Tuning a nanobody against a DUF721 protein

The target is a DUF721 domain-containing protein from Saezia sanguinis, possibly just one domain of it.

Target sequence: MKSRHPGARTVQQVLDQSPALTQLTARLQLSKQCLQAVLPLIAPAMRKAVHAGPVEFSTDTTPASGGETAAAPHAYWVLLADNAAVAAKLRQLQPLMLQSLGKTGISLQEIRIQVVPPTT

Starting nanobody, numbered sequentially like the target: QVQLQESGGGLVQPGGSLRLSCAASGSVSIIAIMGWYRQVPGKERELVATIADNGKTNFADSARGRFTISRGNAKNTVYLQMNNLKPEDTAVYYCWSISIENLLGSTWGQGTQVTVSS

A model of the two together, with the target as the first chain:
């Protein structure tokens, strides 16, 4: 291969030696896939106010109304809304969004919708 | 695909200890949560303990204070140290994980029998 400088590292070699960076990159890529899967359910006019957040992991269950018990570890996806009105509409879509993710093979059990105003 | 293999089960007297091991294999370099469930015949699997990639642990009430969970340096192995074992701890213990490579799907091991009997 072209190796004028045998000590040079590729981006992939750096990622292979940094497990935390590799995991972060993979989570971001999965978050983009989640957004693409649910985007058709979101009205076009509302899409500018919706942003993909991270995929995170929990070893305990948040007790929500009708939610899981505290001993059910799982992954969740953060979906960001510019304001409370958008967040409310996204919460109404939550069952359909989870169904759509499942159809693409993504085994998410929870979407956490957060309001993050577009400041600065 | 991630594959999980348990070891370390066996017969032990009440008050005794066992250390279970679970090794993950396959093409996976990223496993976000690993842990242990157990199952008594005729009952559903129940959570025993979990450990995330950041080292955070969680335990079922029945295990808290008696069991510890840890991850190997390469993060592909998880250990369950079980102390002060009781007859009600008798079950098949299953290693379990969630990975991004399986699109967050659960992966289960084959199970290892733990029997606590005088």
């Amino acid at each position: 291969m072209k190796s004028r400088h045998p000590g040079a590292r590729t981006v992939q070699q750096v990622l292979d030696q940094s497990p935390a960076l590799t995991q972060l990159t993979a989570r971001l890529q999965l978050s983009k896939q989640c957004l693409q899967a649910v985007l058709p359910l979101i009205a076009p006019a509302m899409r500018k106010a919706v942003h993909a957040g991270p995929v995170e992991f929990s070893t305990d269950t948040t007790p929500a109304s009708g939610g899981e018990t505290a001993a059910a570890p799982h992954a969740y996806w953060v979906l960001l809304a510019d304001n409370a009105a958008v967040a409310a509409k996204l919460r109404q879509l939550q069952p359909l969004m989870l169904q759509s993710l499942g159809k693409t093979g993504i085994s998410l059990q929870e979407i956490r919708i957060q309001v993050v105003p577009p400041t600065t | 695909q991630v594959q999980l293999q348990e070891s370390g089960g066996g017969l032990v007297q009440p008050g005794g200890s066992l250390r279970l091991s679970c090794a993950a294999s396959g093409s996976v370099s990223i496993i976000a949560i690993m842990g242990w469930y157990r199952q008594v015949p005729g009952k559903e699997r129940e959570l025993v303990a979990t450990i995330a990639d950041n080292g955070k642990t969680n335990f079922a009430d029945s295990a808290r204070g008696r069991f510890t969970i840890s991850r190997g340096n390469a993060k592909n192995t998880v250990y369950l140290q079980m102390n002060n074992l009781k007859p009600e701890d008798t079950a098949v213990y299953y290693c379990w994980s969630i990975s991004i490579e399986n699109l967050l799907g659960s992966t289960w091991g084959q199970g290892t029998q733990v029997t606590v009997s005088s």

All structures here are computer models, and the effects on binding are predicted from them, not measured.

The first trial makes two replacements in the nanobody's CDR3 loop, I100N and L104N. I100 rests against the target's A26 and R27, while L104 sits among target residues L30, V55, F57, A75 and L108. The pair is strongly disfavored by the calculation, and no reliable pose emerges. Small polar amides probably make poor substitutes for hydrocarbon on this largely nonpolar surface.

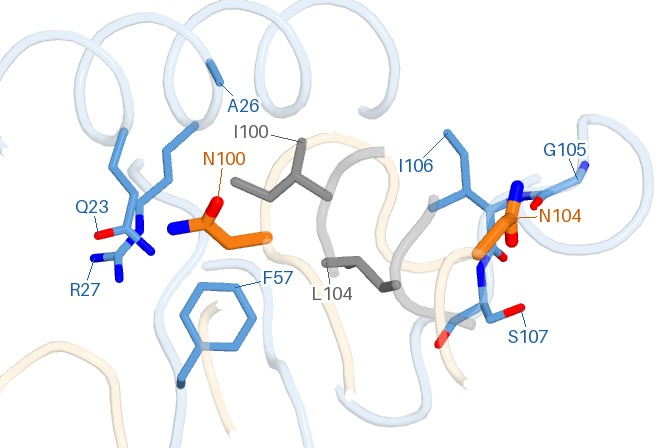
L104N and I100N laid onto the earlier pose near target Q23, A26, R27 and F57, with old side chains gray, new ones orange and target residues blue. Here and below, any dashes link polar atoms that lie close in one sampled model; the text counts only contacts that most of the models share.

The second trial, again from the starting design, combines L103I and L104Y. Binder L103 lies against the target's G105 and I106 and shares a backbone hydrogen bond with its S107, next to L104's nonpolar patch. The variant is predicted to bind far worse, and its placement is uncertain. Tyrosine may be too bulky, or isoleucine's early branch may disturb the backbone pairing.

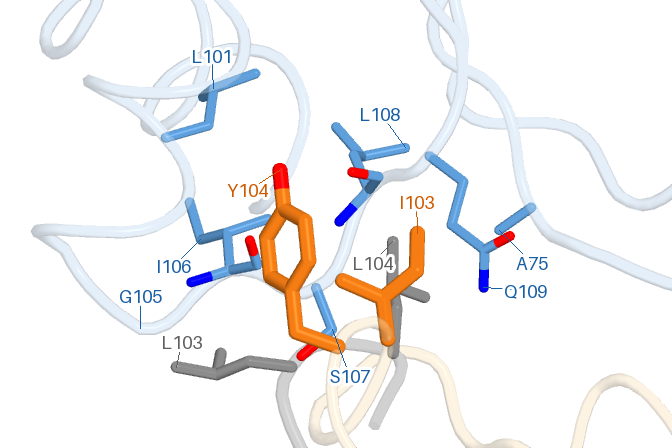
L104Y and L103I laid onto the earlier pose near target A75, I106, S107 and L108.

The third trial makes L104N alone, replacing the leucine that contacts the target's L30, F57 and their neighbors. The predicted effect is strongly negative, with no dependable pose. This replacement is therefore enough to account for the first trial's result. Asparagine is close to leucine in shape, so the likely problem is burying an amide without hydrogen-bond partners.

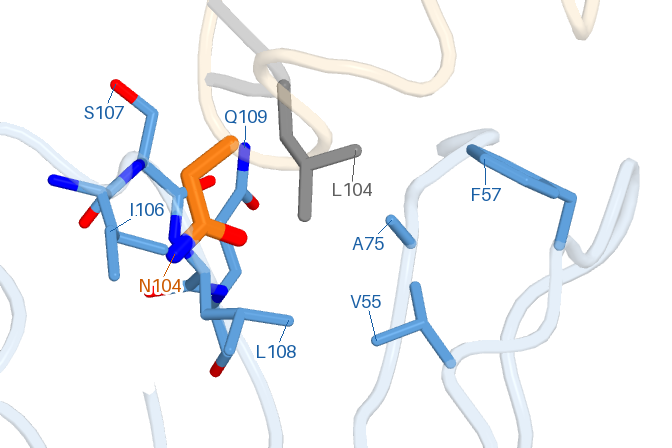
L104N laid onto the earlier pose near target V55, F57, A75 and L108.

Next come D53F, I100L and G105R. In CDR2, D53 forms a salt bridge with the target's R27 and a hydrogen bond with its Q23. I100 also touches R27, and the binder's G105 only grazes target S107. The combination is predicted to bind worse and cannot be placed reliably. Phenylalanine cannot keep the salt bridge, a plausible cost, though the other replacements may contribute.

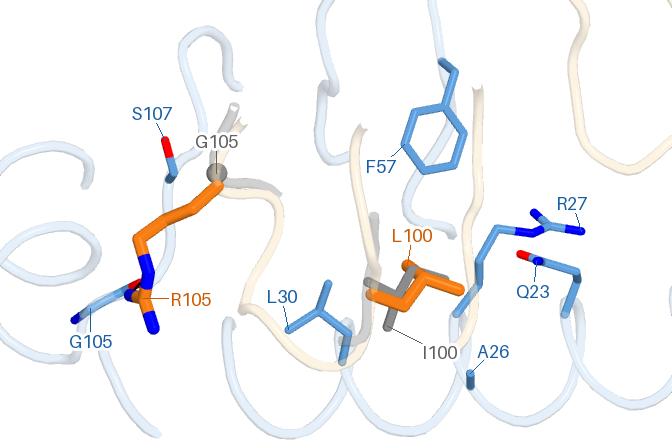
I100L and G105R near target A26, R27, L30 and S107.

The fifth trial brings together D53I, N58H and L103G. Besides D53's link to target R27 and L103's contact with target I106, this involves N58 in CDR2, which hydrogen-bonds to the backbone of target T59. The calculation strongly disfavors the set, leaving the pose unresolved. Losing a charge pair while loosening CDR3 with glycine could explain it.

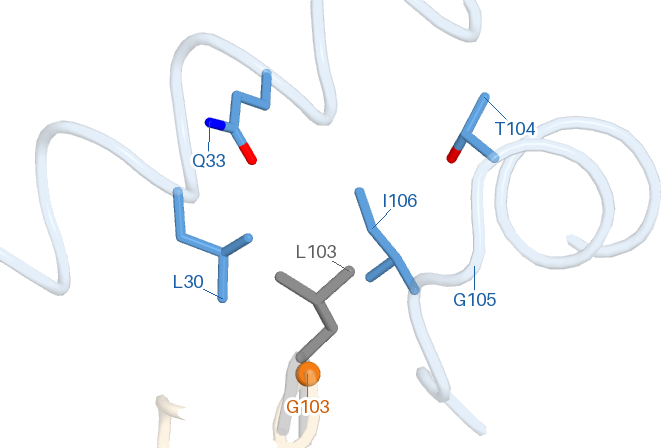
L103G laid onto the earlier pose near target L30, Q33 and I106.

The sixth trial pairs I100S with G105L, changing the isoleucine against the target's A26 and R27 and the glycine near its S107. This variant is predicted to bind much worse and has no trustworthy pose. Serine would cover far less of the target's helix than isoleucine does, although the new leucine's role is unknown.

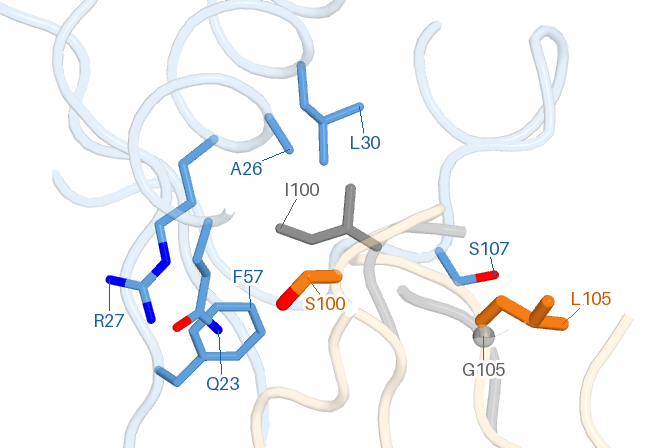
I100S and G105L laid onto the earlier pose near target A26, R27 and S107.

The seventh trial makes A32Y, I33N and L103H. In CDR1, A32 and I33 both lean on the target's F57, while L103 contacts its G105 and I106. The predicted effect is large and negative, and the model settles on no clear pose. Crowding the F57 ring with tyrosine or facing it with an amide could be costly, but no replacement is isolated here.

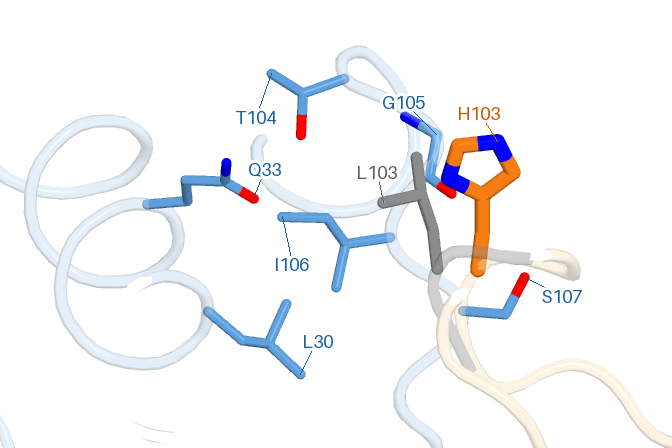
L103H near target L30, Q33, I106 and S107.

I30G and L103P make up the eighth trial. I30 in CDR1 touches the target's T22 and Q23, and L103 pairs backbone to backbone with target S107. The variant is heavily disfavored by the calculation, with no credible placement. Proline lacks a backbone NH and restricts the chain, so it may break that pairing, while glycine removes I30's side-chain contacts.

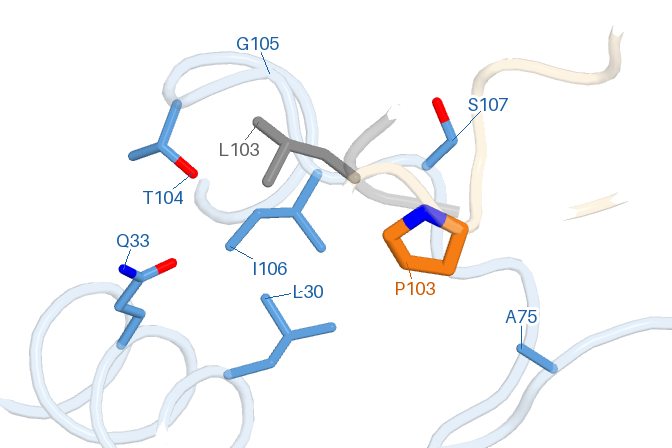
L103P laid onto the earlier pose near target G105, I106 and S107.

The ninth trial combines I31N in CDR1 with G105V in CDR3. The old residues only brush the target, at Q23 and S107 respectively. The pair is predicted to bind far better and becomes the working design. N31 nestles against the target's Q23 and R27, hydrogen-bonding to the Q23 backbone and to R27, and V105 rests on target S107. Binder D53 and I100 gain contacts with target F57 and V55 respectively, while A32 loosens from F57. An amide seems well suited to this polar stretch of helix, though valine may share the credit.

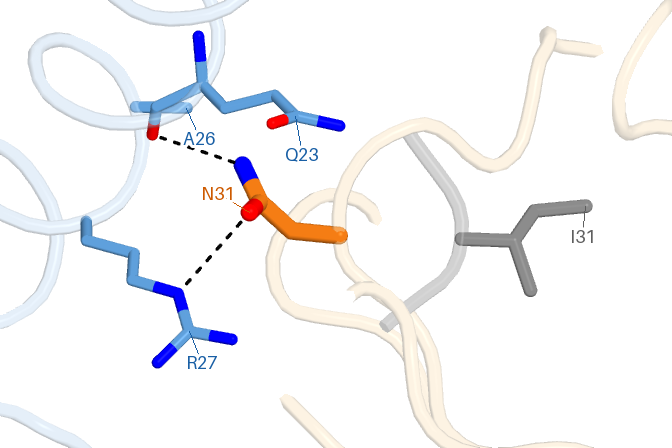
I31N near target Q23, A26 and R27.

The tenth trial makes L103H alone in the new working design, replacing the leucine against the target's G105 and I106. Predicted binding is about the same, so the leucine stays. Histidine keeps the contact with I106 and the backbone bond to S107, trading target G105 for L30 and a hydrogen bond to Q33. The new interactions may simply balance what is lost. This also points toward the CDR1 replacements as the trouble in the seventh trial.

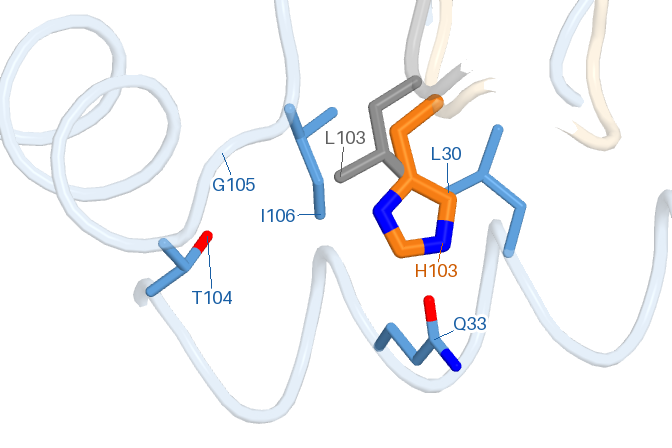
L103H near target L30, Q33 and I106.

The next trial changes neighboring CDR1 residues with I30M, N31D and A32Y. I30 now touches target Q23 and bonds to it through its own backbone, N31 bonds to target Q23 and R27, and A32 skims target F57. The predicted effect is negative. D31 gains a salt bridge to R27 and contact with F57, but the hydrogen bonds to Q23 disappear, and M30 and Y32 hardly engage. Unlike asparagine, aspartate cannot donate a side-chain hydrogen bond to a backbone carbonyl, which may outweigh the new charge pair.

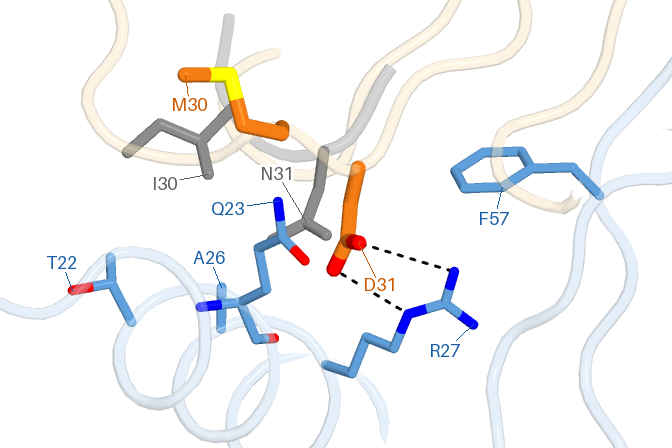
N31D and I30M near target Q23, R27 and F57.

The twelfth trial makes D53T and L104G. D53 pairs with the target's R27 and touches its F57, and L104 fills the patch around target L30, A75 and L108. The variant is predicted to bind far worse, and its pose is uncertain. Glycine would leave that patch empty and threonine carries no charge, so both replacements are suspect.

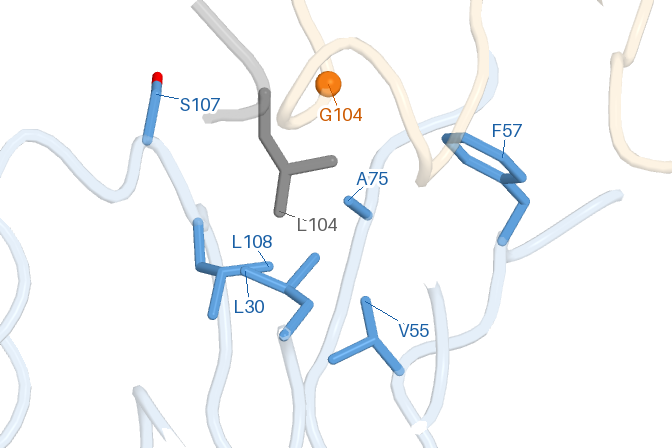
L104G near target L30, V55, F57, A75 and L108.

N31L, A32I and V105H follow. N31 bonds to the target's Q23 and R27, A32 lies just within reach of its F57, and V105 rests on its S107. The calculation strongly disfavors them. I32 does press on F57, and H105 bonds to the backbone of target G105, but L31 makes only a glancing contact with Q23. Binder D53 and I100 also lose their hold on F57. The added contacts apparently cannot make up for these losses and the missing hydrogen bonds at 31.

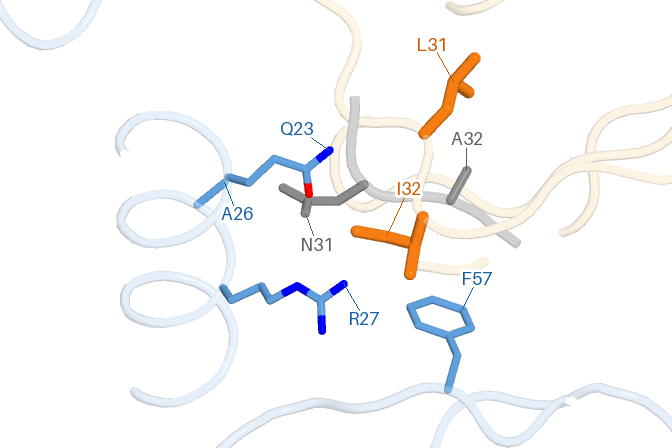
N31L and A32I near target Q23, R27 and F57.

The fourteenth trial pairs N31D with I98K. N31 is the partner of target Q23 and R27, while I98 in CDR3 sits against target F57, H74 and A75. The predicted effect is strongly negative, with no reliable pose. Since the earlier variant carrying N31D kept a pose, lysine's charge in a mostly nonpolar spot is the likelier cause of this larger drop.

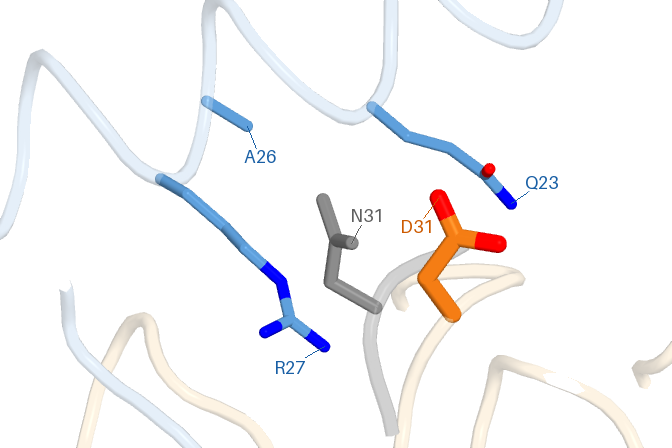
N31D laid onto the earlier pose near target Q23, A26 and R27.

The fifteenth trial is the single replacement I33M, at a CDR1 residue that touches the target's F57 and T59. It is favored by the calculation and joins the working design. Methionine keeps those contacts and extends to target P73 and H74. Its longer, flexible side chain probably fills space that branched isoleucine cannot reach, while staying nonpolar.

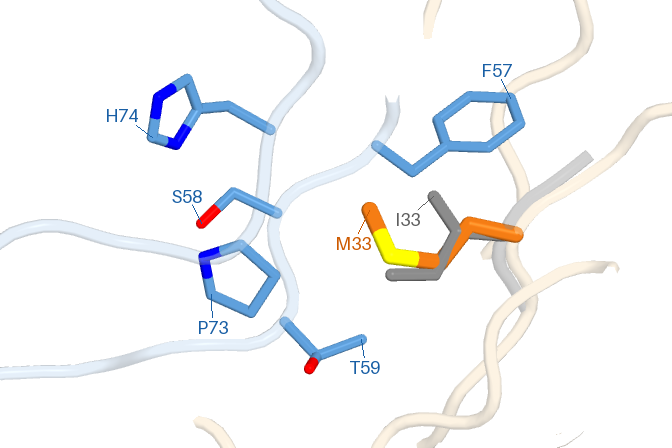
I33M near target F57, T59, P73 and H74.

The sixteenth trial makes L103F and V105N. L103 still lies against the target's G105 and I106, while V105 now only brushes target G105 and S107. The predicted effect is essentially neutral, and neither is kept. F103 touches target L30 and I106 and preserves the backbone bond to S107, and N105 bonds to the backbone of target G105. Both positions seem to allow some variety, unless opposite effects cancel.

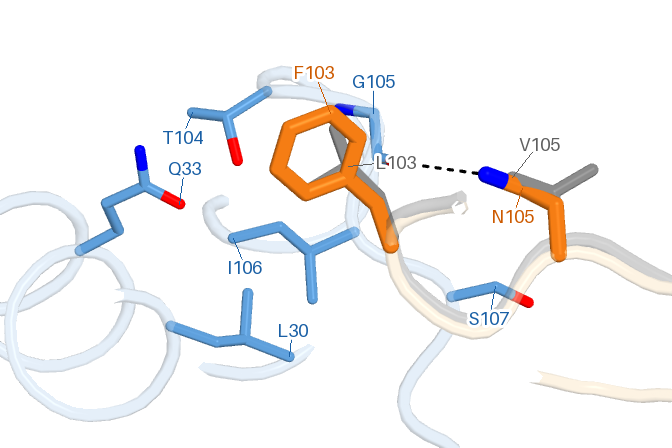
L103F and V105N near target L30, G105, I106 and S107.

I30S, N31I and A32P come next. I30 and N31 both bond to target Q23, N31 also bonds to target R27, and A32 has little contact with target F57. This variant is predicted to bind much worse. P32 settles on F57, but S30 and I31 scarcely meet Q23, and binder D53, I98 and I100 each lose contact elsewhere. Restoring isoleucine at 31 removes the amide's hydrogen bonds, a likely cost, and proline may also reshape the loop.

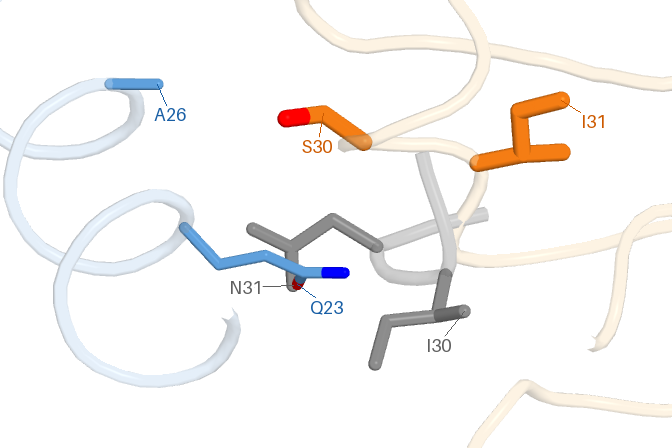
N31I and I30S near target Q23 and A26, with the old binder laid onto the new pose.

The eighteenth trial combines S99Y and L104I in CDR3. S99 passes close to the target's F57, and L104 is seated among its L30, F57, A75 and L108. The pair is strongly disfavored by the calculation, and the pose is unresolved. Isoleucine is as nonpolar as leucine, so shape may matter at 104, but the bulky tyrosine could equally be responsible.

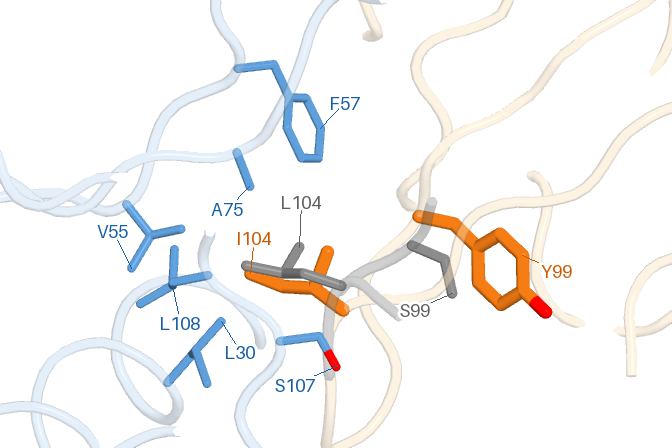
L104I and S99Y near target L30, F57, A75 and L108.

The nineteenth trial makes T50S, N58G and L103H. T50 in CDR2 touches target P73, N58 bonds to the backbone of target T59, and L103 lies against target G105 and I106. The combination is predicted to bind better and is carried forward. S50 keeps the P73 contact, and H103 again reaches target L30 and Q33. G58 gives up its hydrogen bond, but the backbone of binder T57 now bonds to target T59. Binder E101 also meets target A26, while I30 loses its bond to target Q23. Since L103H alone made little difference earlier, the smaller CDR2 residues may help by letting the backbones approach, though neither is tried separately.

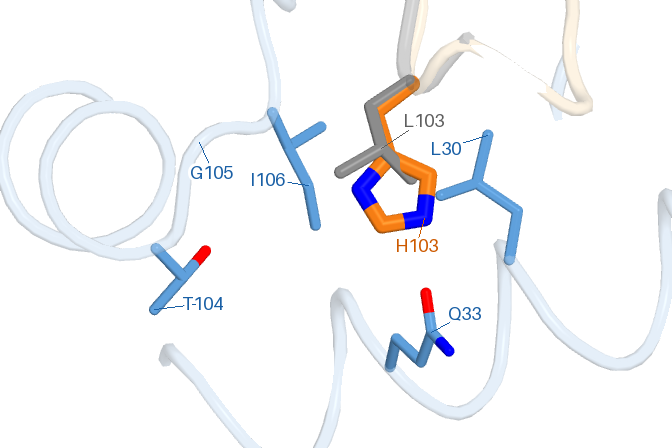
L103H near target L30, Q33, G105 and I106.

This is the best design overall, carrying I31N, I33M, T50S, N58G, L103H and G105V. It is predicted to bind far better than the start, and its interface is modelled with confidence.

Final sequence: QVQLQESGGGLVQPGGSLRLSCAASGSVSINAMMGWYRQVPGKERELVASIADNGKTGFADSARGRFTISRGNAKNTVYLQMNNLKPEDTAVYYCWSISIENHLVSTWGQGTQVTVSS

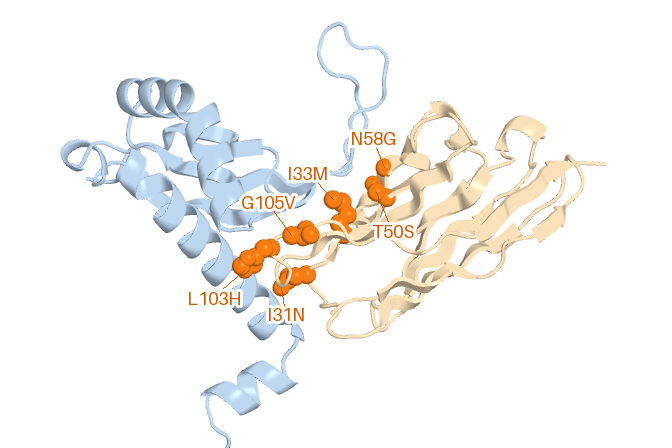
The final complex, with the target pale blue, the binder pale orange and side chains that differ from the start as orange spheres.

The predictions favor a nonpolar core around the target's F57. Binder L104 covers target L30, F57, A75 and L108, and every variant that changes it is strongly disfavored, though only asparagine is tried alone. Isoleucines at 98 and 100 extend that core, and methionine at 33 reaches across to target P73 and H74.

Along the target's Q23 and R27, the predictions favor polar partners: asparagine at binder position 31 for hydrogen bonds and aspartate at 53 for the salt bridge. Position 103 accepts leucine, histidine or phenylalanine, each keeping the backbone bond to target S107, and small residues at 50 and 58 are favored in combination with H103. The calculations argue against polar or charged replacements in the core, glycine or proline at 103, and giving up N31 or D53, although much of that evidence comes from replacements made together.